# Fitting a two-helix minibinder to a Corynebacterium phocae protein

How can a small protein cover exposed hydrocarbon while satisfying the polar groups around it? That is the problem at this site on the pyridoxamine 5'-phosphate oxidase putative domain-containing protein of Corynebacterium phocae, where leucines and proline lie among amides and charged side chains. All structures and outcomes here are computed, and none has been confirmed by experiment.

Target: MKPLALELVSALQLGNAIWFQRDPPFPSQVPHIFIIVGKMNDSFLCVHATSQIERSEQRIRGLCHTKDDPSKTYVVAGPEDSCLLSKTSLIDGNQVWALKAEELVEGYIKPAAGVAEPELLQRITGAIRKSDRHSPRVKKAVGSQF

Starting binder: DEERLRKLKGILSGYLPELKAERERLQRMLNSGESSPEELARQRAKADELIQKAFDTFGQIQELEEEMRRQQ

Predicted structure:
Amino acid sequence: MKPLALELVSALQLGNAIWFQRDPPFPSQVPHIFIIVGKMNDSFLCVHATSQIERSEQRIRGLCHTKDDPSKTYVVAGPEDSCLLSKTSLIDGNQVWALKAEELVEGYIKPAAGVAEPELLQRITGAIRKSDRHSPRVKKAVGSQF
Amino acid sequence: DEERLRKLKGILSGYLPELKAERERLQRMLNSGESSPEELARQRAKADELIQKAFDTFGQIQELEEEMRRQQ
């Protein structure tokens, strides 16, 4: 089973998503949807969606990881924007996870229902590029087909 | 139940080579730079469809394995 899971996860592409949960520093209280937004070396670049919108907005504005408006470093989207979202959610562009296939398998819960829409990916990619948390290499890799 | 599990694993094992082939084709198209945006989108959609089918099958395997574990 683990070899099949590893082979399957290794085939993930831009915009694919899984339900994922691991111990801190990951969001660990419940499973979250993790969306593949790029790849760098052997690591998938992922973002996660949270329903704790107001708390996340307050945190992001307080930390302010941009010279621009901090609200440009995250995306608020709902079911009207993506088949991946069952309710209005926040995707924090300041927090990009770099995970190898083995690490994805370790936290994998189940597949998400569908693929992130091109418009949603553009919004997420833009938010990531506005954040000063990421290297130029990460910013180039997000949104690029691999 | 054991027969169903074997069948599902067989189905998944069939999807993985096809997925690998379509991903390799997409990579060649990207590397060549000769493909139109429409051609790349079609090839990407082929790979996405296979990924969804493979993940759906994997989810069914996980559910069946959990059910079998609960019955022990």

Substitutions are always in the binder. Each mutant is built from and compared with the template, the best design so far.

## 1. Leu12→Phe and Gln27→Lys

Q: Binder Leu12 rests on target Leu4, and Gln27 grazes target Phe146. Do Leu12→Phe and Gln27→Lys weaken the predicted interaction?

A: Yes, they weaken it. Phe12 adds target Leu8 and Lys27 meets Phe146, but binder Leu16 loses Leu8 and Ile51 loses target Gln13. The ring may simply displace a neighbour.

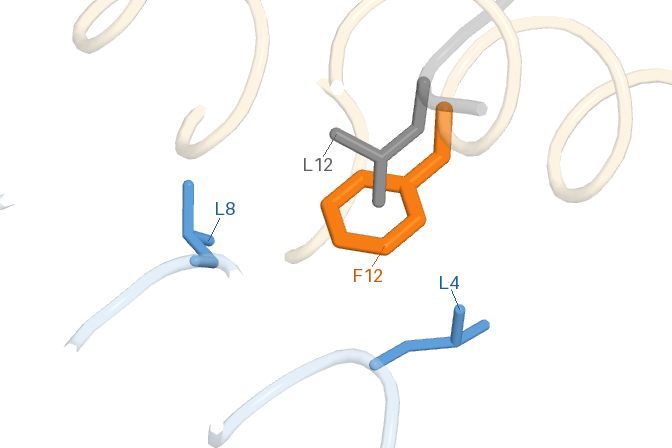
Leu12→Phe beside target Leu4 and Leu8, with the old side chain gray, the new one orange and target residues blue. The close-ups each come from a single predicted structure, whose polar contacts are dashed; only those that persist from model to model count as bonds in the text.

## 2. Phe55→Trp and Phe58→His

Q: Binder Phe55 touches target Leu8, Leu12, Ile18, Tyr108 and Pro111; Phe58 touches Met1, Ala5, Leu8 and Tyr108. With Phe55→Trp and Phe58→His, is the modelled binder less sticky?

A: Yes, less sticky. His58 hydrogen-bonds to Tyr108 but loses Ala5, and Trp55 loses Tyr108. A polar bond may not repay the lost nonpolar contact.

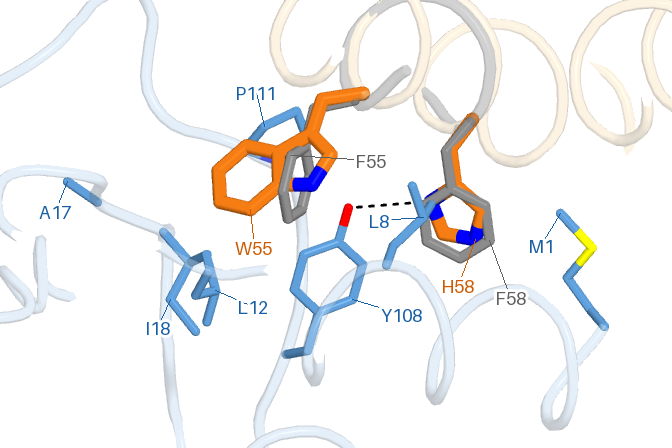
Phe55→Trp and Phe58→His near target Met1, Leu8, Tyr108 and Pro111.

## 3. Ile51→Leu and Phe58→Tyr

Q: Binder Ile51 touches target Gln13 and Asn16, while Phe58 lies between Met1 and Tyr108. Which is predicted to bind more tightly, the mutant with Ile51→Leu and Phe58→Tyr or the template?

A: The mutant, which becomes the template. Leu51 keeps only Asn16, and Tyr58 trades Tyr108 for Ile109. Tyrosine preserves a large ring over Met1, Ala5 and Leu8, but the contacts do not clearly explain the gain.

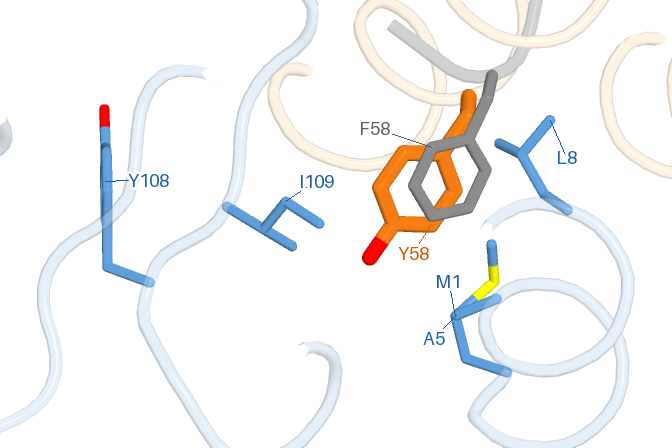
Phe58→Tyr among target Met1, Ala5, Leu8, Tyr108 and Ile109.

## 4. Arg23→Gln

Q: Binder Arg23 touches target Gln13 and hydrogen-bonds to the Phe146 backbone. Is predicted binding lost with Arg23→Gln?

A: No, it is gained, and Gln23 is carried forward. It hydrogen-bonds to the backbone of target Ala11, while binder Gln62 gains Tyr108. A shorter, neutral side chain may be easier to hold in place here.

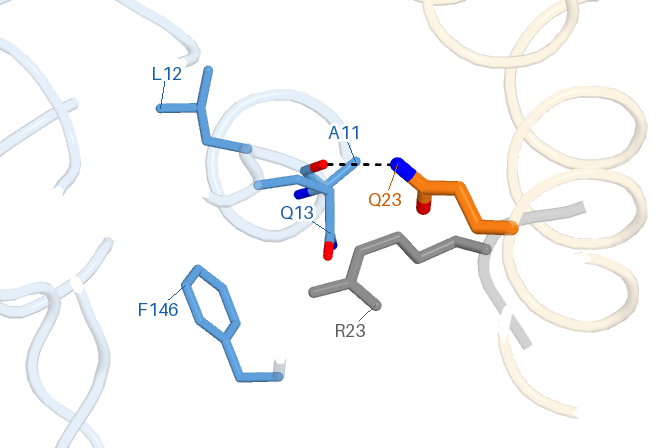
Arg23→Gln near target Ala11, Gln13 and Phe146.

## 5. Gln27→Leu and Phe55→Tyr

Q: Binder Gln27 skims target Phe146, and Phe55 sits among Leu8, Leu12, Ile18, Tyr108 and Pro111. Do Gln27→Leu and Phe55→Tyr weaken the modelled interaction?

A: Yes, greatly. Leu27 makes no lasting contact, and Tyr55 loses Ile18. Burying a hydroxyl among hydrocarbons is a plausible cost, though either substitution could contribute.

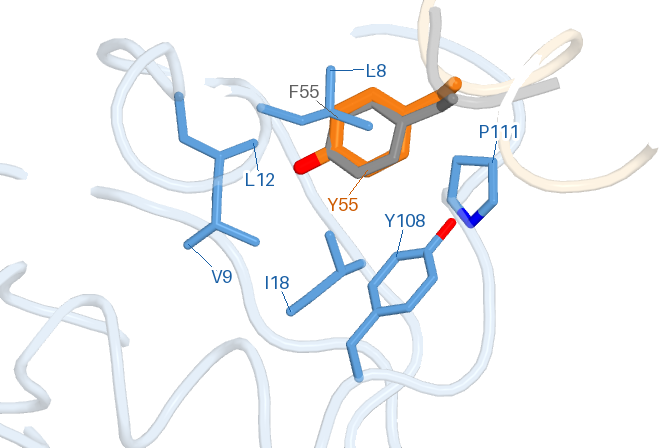
Phe55→Tyr among target Leu8, Leu12, Ile18, Tyr108 and Pro111.

## 6. Lys9→Glu and Gln52→Tyr

Q: Binder Lys9 just reaches target Leu4, and Gln52 brushes Pro111 and Ala112. With Lys9→Glu and Gln52→Tyr, is the binder expected to be less sticky?

A: No, stickier, and both join the template. Glu9 touches target Met1, Tyr52 covers Pro111, Ala112 and Ala113, and binder Asp48 gains a hydrogen bond to Asn16. A flat ring plausibly suits this proline and alanine loop, although the credit cannot be divided.

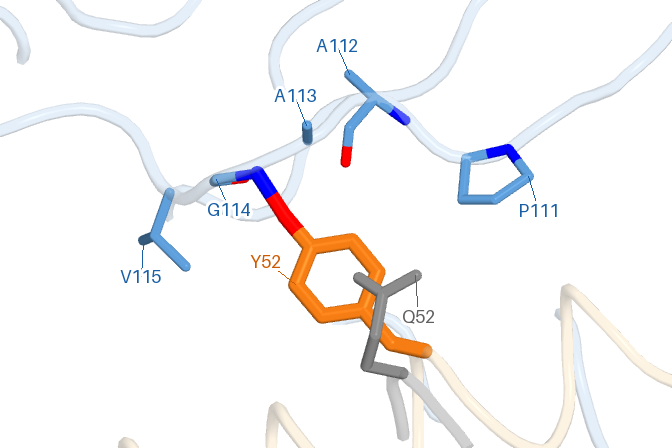
Gln52→Tyr beside target Pro111, Ala112 and Ala113.

## 7. Leu16→Ala and Glu63→Tyr

Q: Binder Leu16 contacts target Leu4, Glu7 and Leu8, and Glu63 forms a salt bridge with Lys110. Which has the tighter computed binding, the mutant with Leu16→Ala and Glu63→Tyr or the template?

A: The template, by far. The mutant cannot be placed reliably on the target, so its contacts are unknown. Removing both a nonpolar anchor and a charge pair probably costs too much.

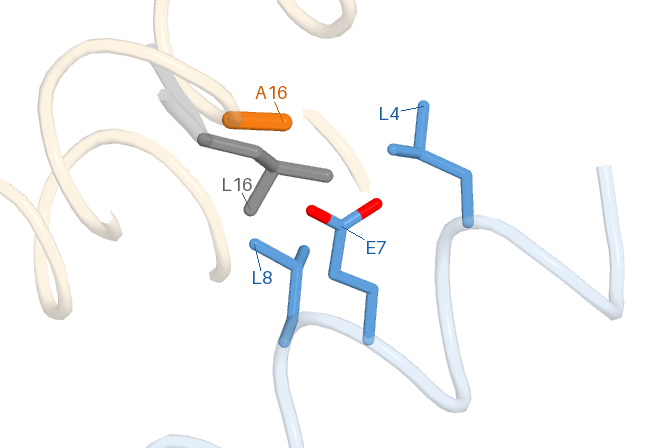
Leu16→Ala near target Leu4, Glu7 and Leu8.

## 8. Tyr52→Leu and Phe55→Met

Q: Binder Tyr52 covers target Pro111 through Ala113; Phe55 now touches Leu8, Val9, Leu12, Ile109 and Pro111. Is predicted binding lost with Tyr52→Leu and Phe55→Met?

A: Yes, it declines. Leu52 only brushes Ala112 and Gly114. Met55 trades Val9 and Ile109 for Ile18 and Tyr108, hydrogen-bonding to the latter through its backbone. Hydrophobicity alone may not replace the rings' shape.

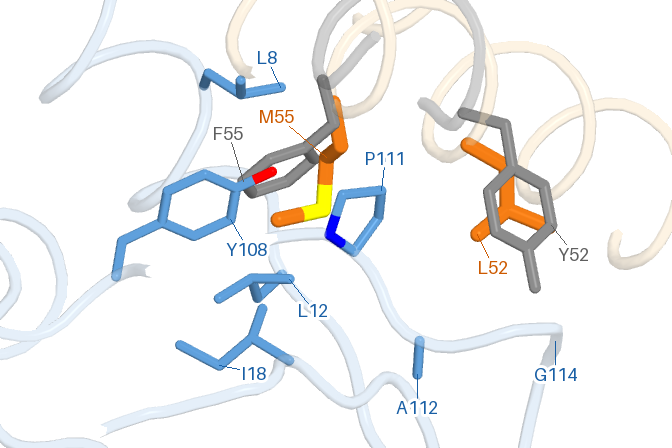
Phe55→Met and Tyr52→Leu near target Leu8, Tyr108, Pro111 and Ala112.

## 9. Leu16→Lys

Q: Binder Leu16 lies against target Leu4, Glu7 and Leu8. Does Leu16→Lys weaken the computed interaction?

A: Yes, severely. Lys16 forms a salt bridge with Glu7 but loses Leu8, while binder Ser13 and Leu19 lose target Leu4 and Ala11. Nonpolar coverage of this helix apparently outweighs a charge pair.

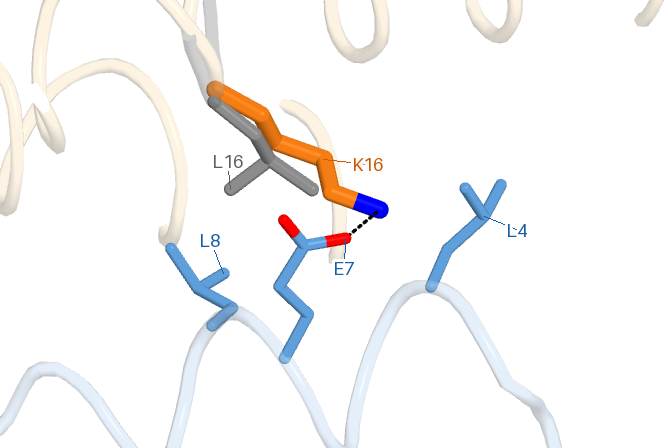
Leu16→Lys beside target Leu4, Glu7 and Leu8.

## 10. Phe55→Trp

Q: Binder Phe55 nestles among target Leu8, Val9, Leu12, Ile109 and Pro111. With Phe55→Trp alone, is the modelled binder less sticky?

A: Yes, much less. Trp55 gains Ile18 and Lys110 but loses target Leu12, and binder Asp48 loses its hydrogen bond to Asn16. The larger ring probably fits the pocket poorly and shifts its surroundings.

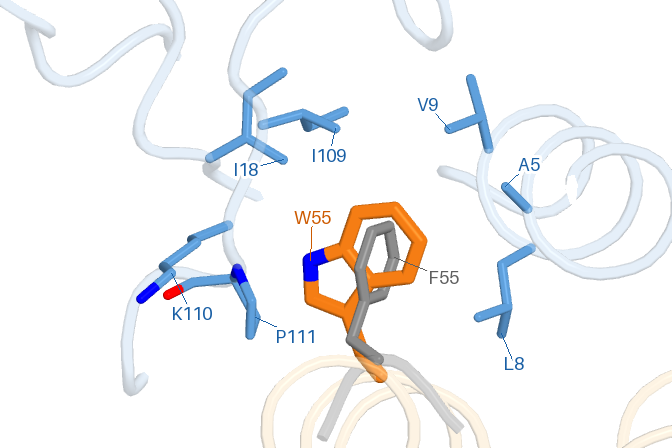
Phe55→Trp among target Leu8, Val9, Ile18, Ile109 and Pro111.

## 11. Leu30→Arg and Phe55→His

Q: Binder Leu30 touches target Gln145, and Phe55 occupies the pocket between Leu8 and Pro111. Which is expected to bind more tightly, the mutant with Leu30→Arg and Phe55→His or the template?

A: The template, by a wide margin. Arg30 hydrogen-bonds to Gln145 and His55 to Tyr108, but His55 loses Val9 and Ile109. A smaller, polar ring may suit this oily pocket badly, though its effect is not isolated.

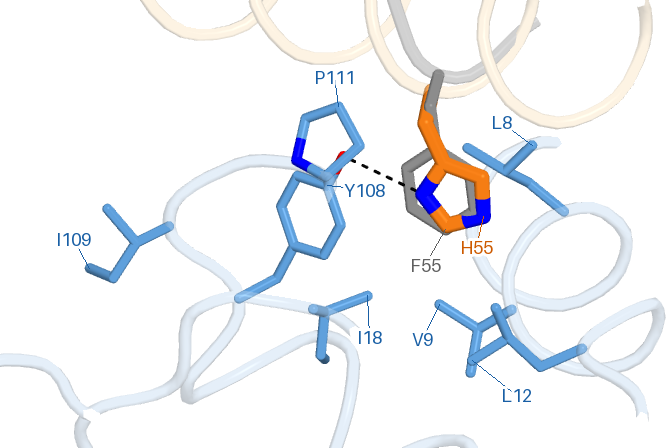
Phe55→His near target Leu8, Val9, Tyr108 and Ile109.

## 12. Ser13→Glu and Leu51→Lys

Q: Binder Ser13 touches target Leu4, and Leu51 touches Asn16. Is modelled binding lost with Ser13→Glu and Leu51→Lys?

A: Yes, it falls steeply. Both contacts persist, and Lys51 adds hydrogen bonds to Asn16 and the Ala11 backbone. The contacts do not explain the drop; stripping water from the new charges may be costly.

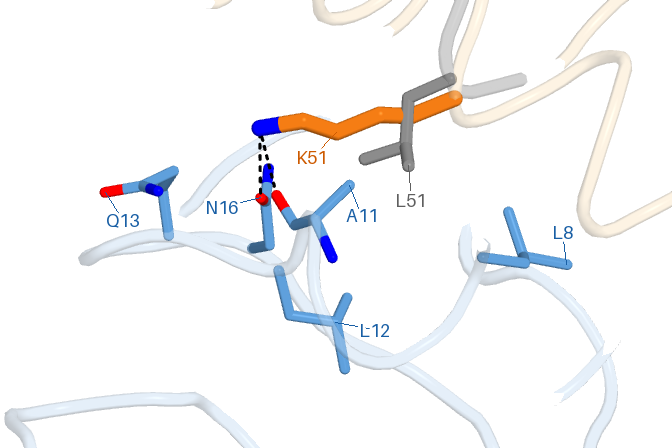
Leu51→Lys near target Ala11 and Asn16.

## 13. Gln23→Ser and Tyr52→Asp

Q: Binder Gln23 hydrogen-bonds to the target Ala11 backbone and touches Gln13; Tyr52 covers Pro111 through Ala113. Do Gln23→Ser and Tyr52→Asp weaken the predicted interaction?

A: Yes, sharply. Neither new residue holds on to the target. Both are probably too short, and aspartate offers the loop little nonpolar surface.

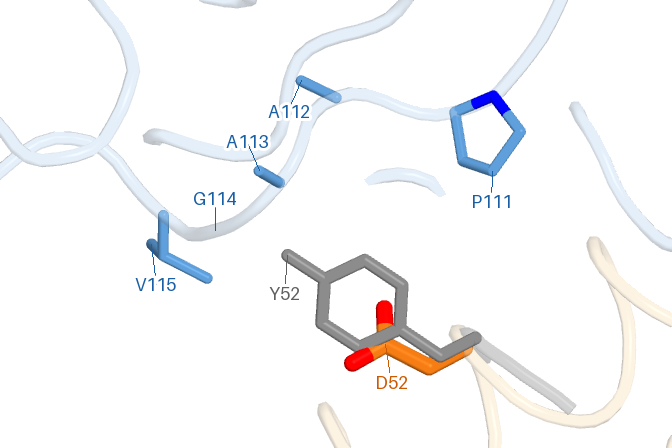
Tyr52→Asp beside target Pro111, Ala112 and Ala113.

## 14. Asp56→Leu

Q: Binder Asp56 has no persistent contact with the target. With Asp56→Leu, is the binder predicted to be less sticky?

A: No, stickier, and Leu56 enters the template. It joins binder Tyr52 and Phe55 against target Pro111, probably extending the nonpolar cover over the proline ring.

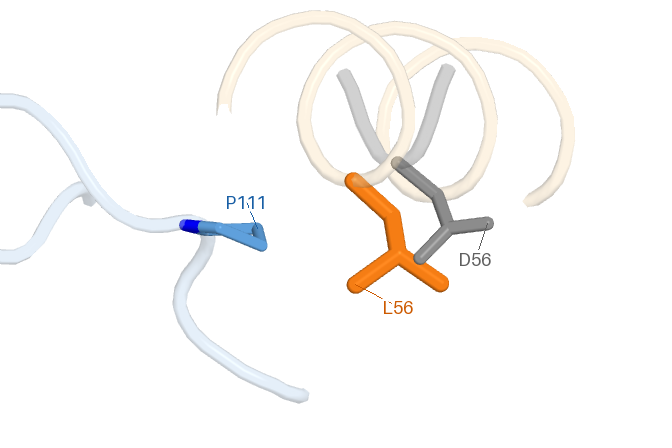
Asp56→Leu beside target Pro111.

## 15. Leu26→Gly and Leu40→Val

Q: Binder Leu26 and Leu40, one in each helix, make no regular target contact. Which has the tighter computed binding, the mutant with Leu26→Gly and Leu40→Val or the template?

A: Neither; they look about equivalent, so the template stays. The new residues also stay clear of the target, which likely explains the tolerance.

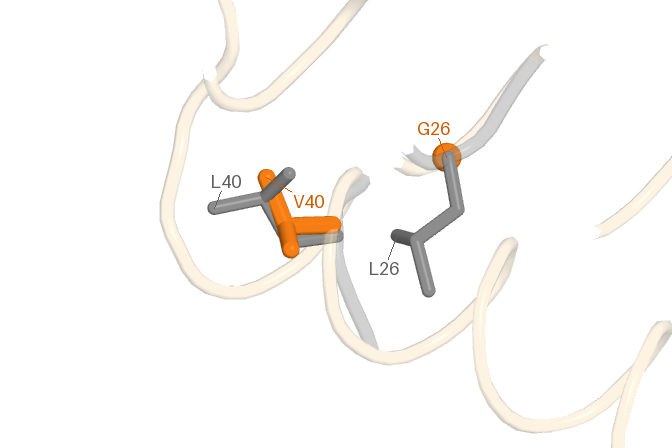
Leu26→Gly and Leu40→Val, with no target residue near enough to draw.

## 16. Asp1→Ser and Glu49→Gly

Q: Binder Asp1, at the chain's start, and Glu49, in the second helix, have no stable target partners. Is predicted binding lost with Asp1→Ser and Glu49→Gly?

A: No, it is essentially preserved, and the template stays. Neither replacement engages the target, suggesting these charges contribute little to the interface.

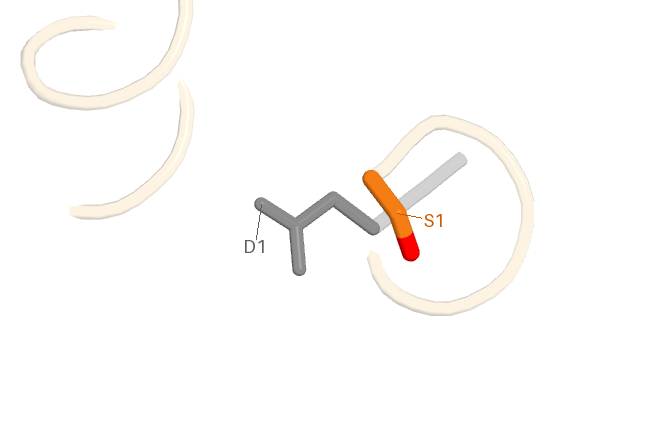
Asp1→Ser, with no target residue near enough to draw.

## The best design and what the target wants

Mutant 14 is the best design, carrying Lys9→Glu, Arg23→Gln, Ile51→Leu, Gln52→Tyr, Asp56→Leu and Phe58→Tyr. Its interface is modelled with confidence, and its predicted binding is far better than the starting binder's.

Final binder: DEERLRKLEGILSGYLPELKAEQERLQRMLNSGESSPEELARQRAKADELLYKAFLTYGQIQELEEEMRRQQ

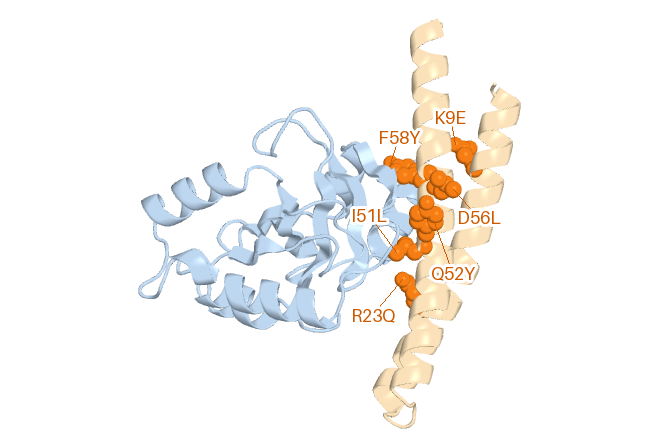
The final complex, with the target pale blue, the binder pale orange and side chains that differ from the start as orange spheres.

The predictions favor well-fitted nonpolar side chains at the centre: binder Leu16 against target Leu4 and Leu8, and Phe55 among target Leu8, Val9, Leu12, Ile18, Ile109 and Pro111. Binder Leu56 adds cover over Pro111. Tyr52 on that loop, Tyr58 near target Met1 and Leu51 against Asn16 are also favored, though each arrived with another substitution.

Around this centre, the predictions favor neutral Gln23 bonding to the target Ala11 backbone. The best model also pairs binder Asp48 with target Asn16, Arg44 with the Leu14 backbone and Glu63 with Lys110.

They disfavor lysine at binder position 16 and tryptophan at 55. Less conclusively, paired substitutions argue against other replacements for Phe55, smaller residues at 52 and a charge at 51. A new hydrogen bond or salt bridge tends not to repay lost nonpolar fit on this target.